# Reshaping a minibinder along a strand of a YdeI/OmpD-associated protein

The surface covered by this 90-residue minibinder centres on an exposed strand of its target, an Actinomycetes bacteriocin-protection protein of the YdeI or OmpD-associated family. A lysine-rich loop lies to one side, and another loop and a helix lie to the other.

Target: MTDNALLLADAAAWRAWLAEHHETARDVWLMIAKKNGNATTVTIDEALDEALCHGWIDSHRRAFDGDYYLQRYSPRTRRSPWSSINVAKAEALTAAGRMRPAGRAAIETAKTTGRWPA

Starting binder: EEEIVRATIDDDFWSNLDPDFDAELVVNYDEGTITIRLSSPSGERFEARAILLGSEGNGYVFYMPLRLFRRLLRFLRRHAPGATVRYRLR

A model of the two together, with the target as the first chain:
């Protein structure tokens, strides 16, 4: 179900959405502008960074049209995997002071359940 | 005996995909699987389920048997030639 995908102009718009909805929303789909396309949105890299800061993770991707593809984000669960790359991103975001309380809680949960790679 | 491919479908795949091509990656973290569904504009279809390794950077990483992966690449070469998948043998 992607009929209500969000079109967000930049990282700040996505950050604001997460700040308001990250505790209550089940998921959300973002329209992501394709490289060298005719549109501008929050970038896929920016979207992942902000999601990690709020304890969310990327999942499903889907084709949409010539300007956008769709990326789903949802809250991490206790079973959500932590790749080495996402660990490095989370550590960098923490060091930069960008990690929010929900993101820190997700990291702590991963550490206590053995899902944080050493 | 059967070789395994470690493959990544990332932002480059989606950005280079024909606008009329339909593609979906369905992730199931509980089962540890990813289902790849592809439909060309002319109605040719490919579907496969693979072992999800996780999200890595801006892509999804999975294991797939080499024979099945070759069918995926053949399908993409024929029906979505701009779409790229990064991979290596395990």

The binder's second strand pairs with the target's, backbone to backbone: binder A23 with target A63, and binder L25 with target R61. The binder's first helix reaches toward target K35.

Every structure and binding effect here is a model's prediction, not an experimental finding. Each candidate adds mutations to the best design so far, the template, and is compared with it. Mutations always refer to the binder.

## D11R

D11R is predicted to destabilize the complex. In the first helix, the aspartate forms a salt bridge with target K35, hydrogen-bonds to target Y69 and touches target I44. Arginine keeps no stable contact, probably in part because it brings positive charge to a lysine.

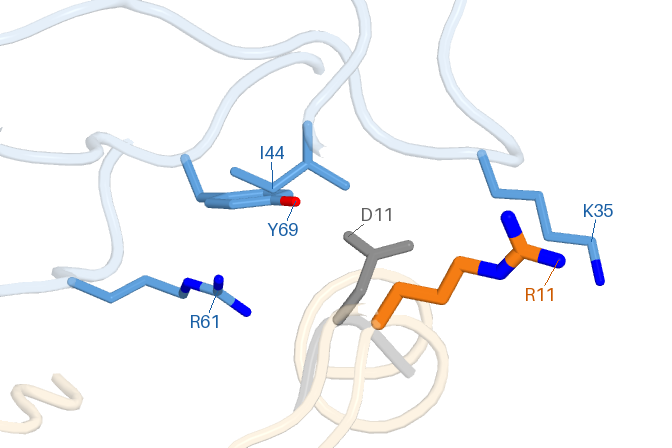
D11R near target K35, I44 and Y69, with the old side chain gray, the new one orange and target residues blue. Here and below, any dashes link polar atoms that lie close in one sampled model; the text follows the consensus of the predictions, so the two can differ.

## Y60D

Y60D leaves computed binding essentially unchanged, so the template stays. The fifth-strand tyrosine lies against target D58, S59 and R61 and hydrogen-bonds to target Q71 and the S59 backbone. Aspartate gives this up and puts like charge near target D58. The contacts do not explain why that is tolerated.

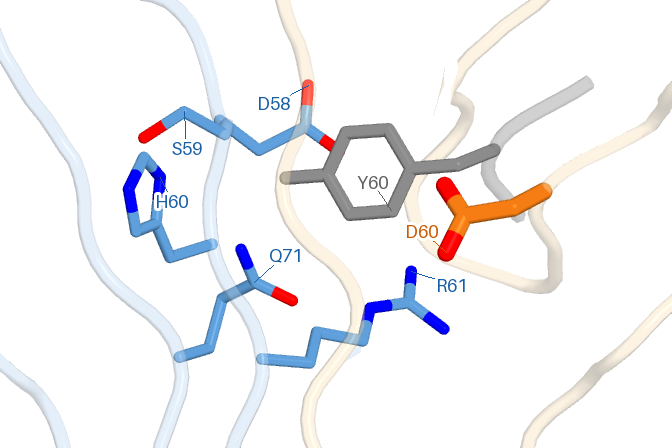
Y60D beside target D58, S59, R61 and Q71.

## A23Y, E56D and N58T

With A23Y, E56D and N58T, the candidate is predicted to bind worse. Y23 keeps the strand pairing and settles against target R61, R62 and A63, while binder W14 loses target R62, A63 and Y69, suggesting competition for space. D56 only grazes target I85, and T58 loses the asparagine's contacts with target I44 and R61. Any of these could contribute.

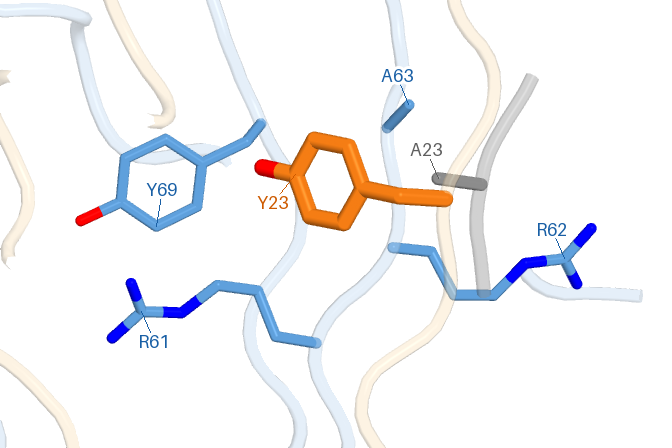
A23Y with target R61, R62, A63 and Y69.

## D11R, V27I and E56D

Combining D11R, V27I and E56D gives a poorer predicted binder. I27 still touches target S59, and D56 still reaches target I85. R11 again forfeits the aspartate's contacts, which may be explanation enough, given its effect alone.

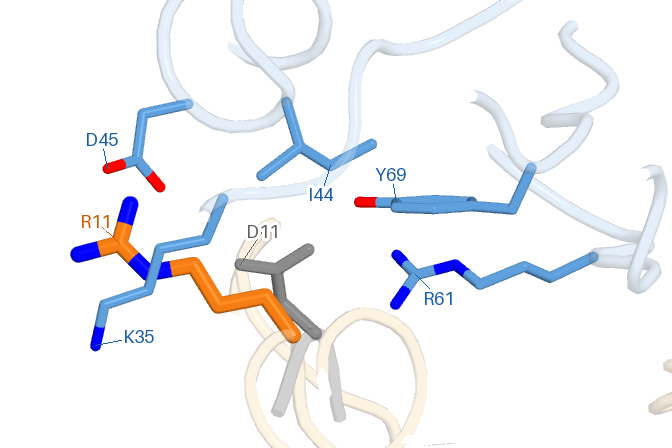
D11R facing target K35, I44 and Y69.

## W14F

W14F is predicted to stabilize the complex and becomes the template. Phenylalanine covers the same target patch as tryptophan, R61, R62, A63 and Y69, and its backbone gains a hydrogen bond to target K34. Binder L25 also comes against target R61, although binder D11 loses its hydrogen bond to target Y69. The smaller ring may let the helix seat more comfortably here.

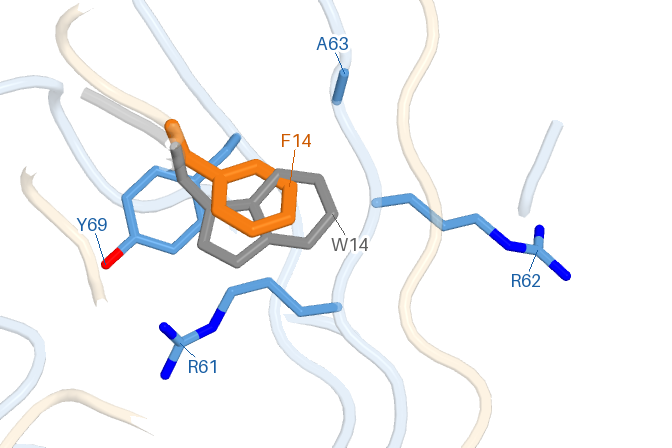
W14F against target R61, R62, A63 and Y69.

## S15D, A23L and E24I

Computed binding goes down with S15D, A23L and E24I. D15 retains the serine's hydrogen bond to the target K35 backbone and adds one to target N36. L23 preserves the strand pairing, and I24 still rests on target R62. Elsewhere, binder D11 loses target I44 and binder S55 loses target N86, but no single mutation can be blamed.

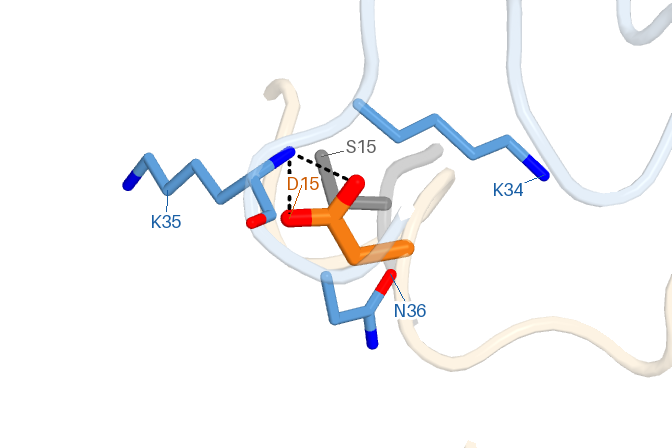
S15D beside target K34, K35 and N36.

## S15D, N58Y and Y63D

S15D, N58Y and Y63D together are predicted to bind about as well as the template, which is retained. D15 again reaches target N36. Y58 keeps its backbone hydrogen bond to target R61 and lays its ring against target I44 and D45, while position 63 stays clear of the target. The added contacts bring no net benefit.

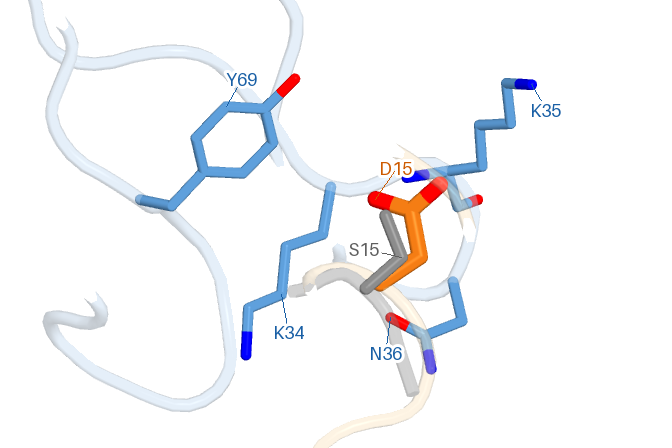
S15D with target K34, K35, N36 and Y69.

## A23N, L25V and E56D

The candidate carrying A23N, L25V and E56D is predicted to bind much more weakly. Strand pairing survives, as does the contact between position 56 and target I85. But the shorter V25 no longer leans on target R61, and as N23 meets target A63, binder F14 loses target K34, R62 and A63. Enlarging position 23 again coincides with a disturbed ring at 14.

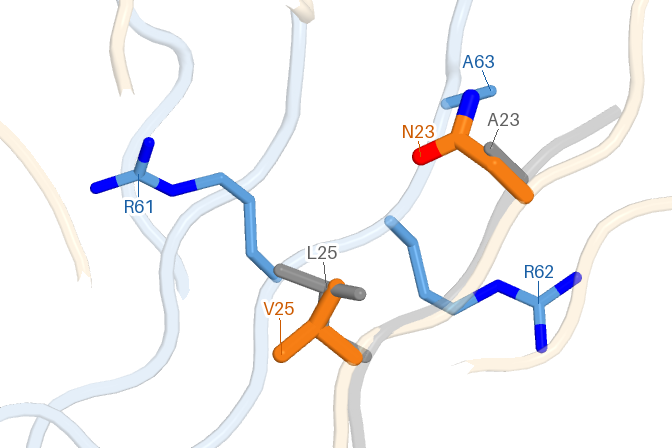
A23N and L25V along target R61, R62 and A63.

## D11K, D12Q and F21R

D11K, D12Q and F21R make a far poorer predicted binder. The model cannot place it reliably, so its contacts are unknown. Both aspartates had formed salt bridges with target K35, whereas F21 only brushed target A63. Removing those acids while adding positive charge is a plausible cause.

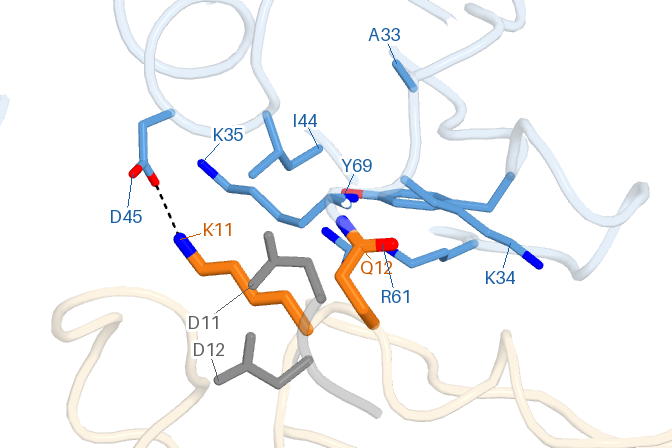
D11K and D12Q near target K34, K35, I44 and Y69.

## D11F, S15T and L25Q

Computed binding falls sharply with D11F, S15T and L25Q. F11 abandons target K35 for the patch of target R61, R62, A63 and Y69, and binder F14 loses target R61. T15 hydrogen-bonds to target K34, and binder D10 replaces D12 in bridging to target K35, so the helix appears to shift. Q25 keeps the strand pairing but loses the leucine's side-chain contact with target R61.

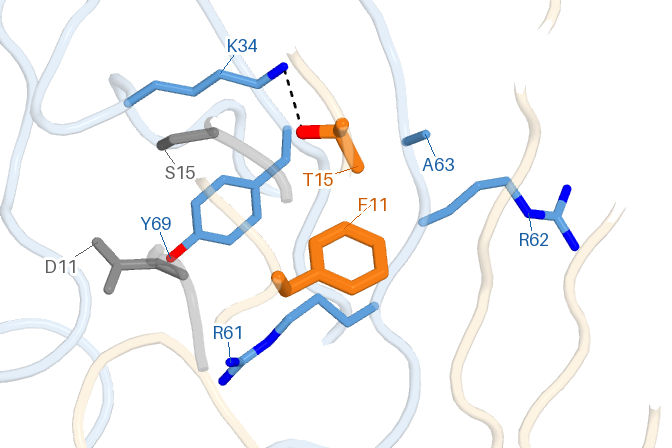
D11F and S15T near target K34, R61, A63 and Y69, with the old binder laid onto the new pose.

## S15D, E24L and G54Y

With S15D, E24L and G54Y, the candidate is predicted to bind more tightly and becomes the template. This time D15 forms a salt bridge with target K35. L24 lies along target R62, whose aliphatic stem can suit a leucine, and Y54 covers target S83, which glycine scarcely reached. Credit cannot be divided, particularly as S15D has now accompanied three different outcomes.

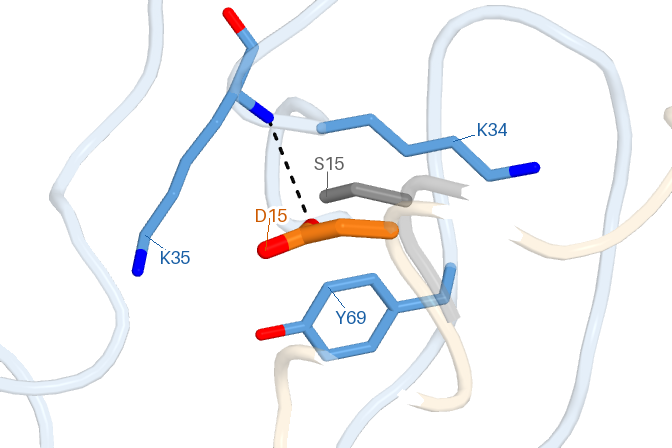
S15D next to target K34, K35 and Y69.

## N58Y

N58Y alone makes no appreciable difference to computed binding and is not kept. Both versions of this loop residue touch target I44 and hydrogen-bond through the backbone to target R61. The ring adds contact with target D45, apparently to little effect.

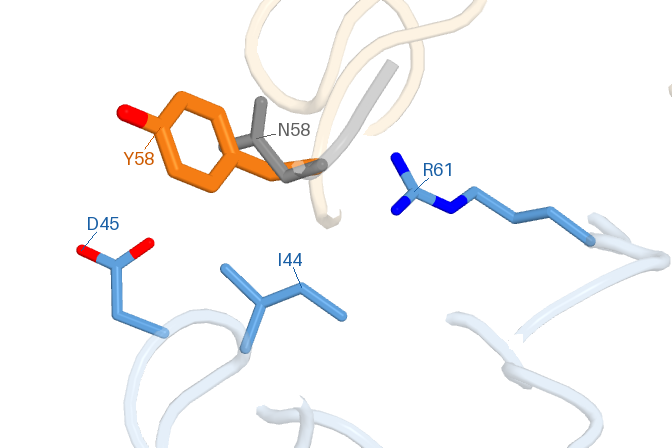
N58Y beside target I44, D45 and R61.

## F14W, N16F and D22E

F14W, N16F and D22E leave predicted binding about level, and the template stands. Tryptophan covers the same patch as phenylalanine, F16 remains at the fringe of target N36, and E22 loses the aspartate's salt bridge to target R62. The contacts do not explain the lack of a penalty, but the advantage of phenylalanine at 14 may depend on its surroundings.

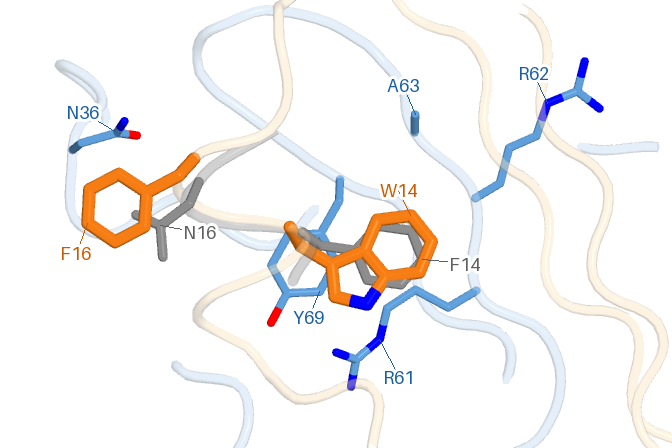
F14W and N16F with target N36, R61, R62, A63 and Y69.

## Y54F, Y60I and G82D

Computed binding goes up with Y54F, Y60I and G82D, and all are carried forward. F54 reaches target P81 as well as S83, and a proline is a good partner for a nonpolar ring. I60 sheds the tyrosine's hydrogen bonds, and D82 stays off the interface. Binder E56 and G57 gain contacts with target S83 and N86, respectively, while binder D15 and D30 lose their salt bridges. A closer fit at this end may outweigh those losses, though no mutation is isolated.

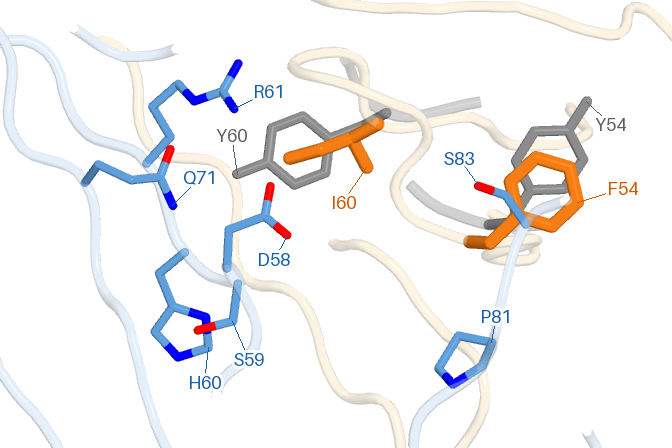
Y60I and Y54F with target S59, R61, Q71, P81 and S83.

## A23H, L24Q and E56L

The A23H, L24Q and E56L candidate is predicted to bind far worse, and no reliable binding geometry emerges. In the template, A23 pairs with target A63, L24 rests on target R62, and E56 touches target S83 and I85. Crowding at 23 would fit earlier candidates, but remains a guess.

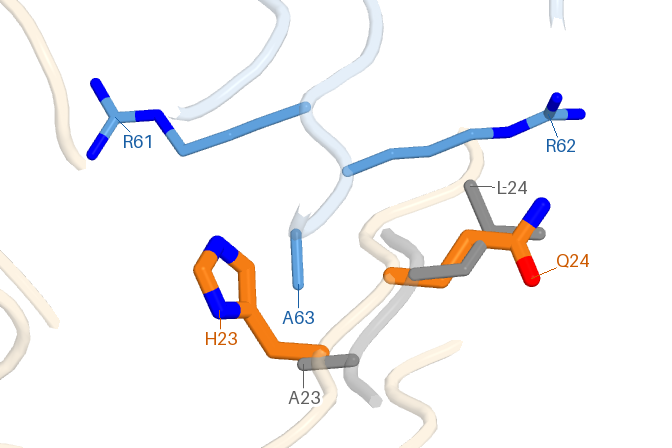
A23H and L24Q beside target R61, R62 and A63.

## D22L, L24E and L53Y

D22L, L24E and L53Y are predicted to destabilize the complex severely. L22 gives up the salt bridge to target R62 and E24 takes it over, while Y53 makes no lasting contact. Hydrogen bonds from the binder to target K34, D45 and N86 disappear, suggesting a broader loosening that the relocated bridge does not offset.

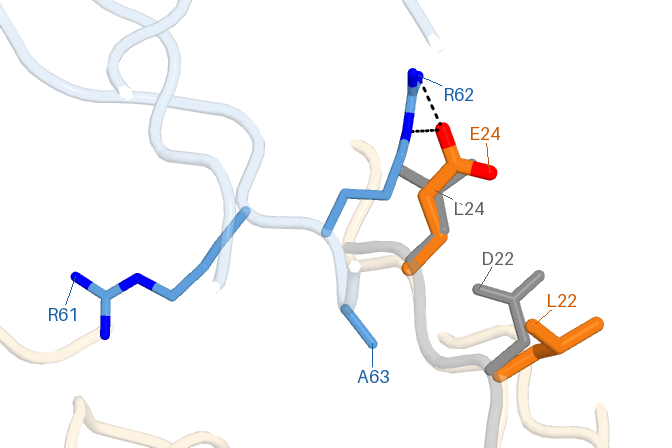
L24E and D22L along target R61, R62 and A63.

## What the target wants

The best design carries W14F, S15D, E24L, G54F, Y60I and G82D. It is predicted to bind far better than the starting binder, with a confidently modelled interface.

Final binder: EEEIVRATIDDDFFDNLDPDFDALLVVNYDEGTITIRLSSPSGERFEARAILLFSEGNGIVFYMPLRLFRRLLRFLRRHAPDATVRYRLR

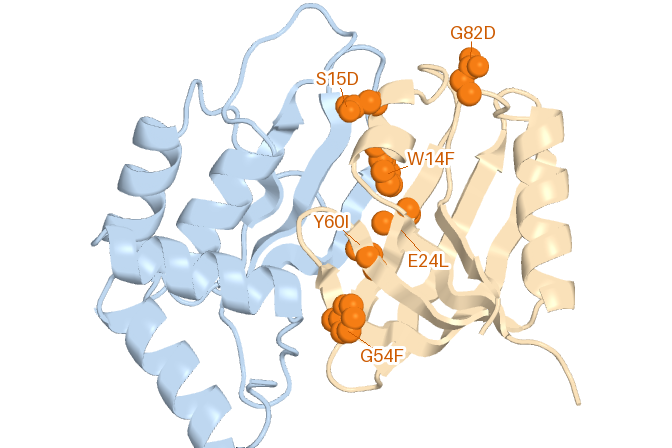
The final complex, with the target pale blue, the binder pale orange and side chains that differ from the start as orange spheres.

The predictions favor a binder whose A23 and L25 pair with the target strand, with an aromatic ring at 14, probably best phenylalanine, over target R61, R62, A63 and Y69. They favor acids facing target K35, most clearly D11, accompanied by D12 and D15. On evidence from grouped mutations, they also favor binder D22 and L24 beside target R62, and F54 against target P81 and S83. Binder position 60 does not need its tyrosine, and a ring at 58 adds little.

The clearest thing to avoid is positive charge at binder position 11. Larger residues at 23 and replacements for L25 or E56 appear only in poorer predicted binders, though never alone, so these positions are best left as they are.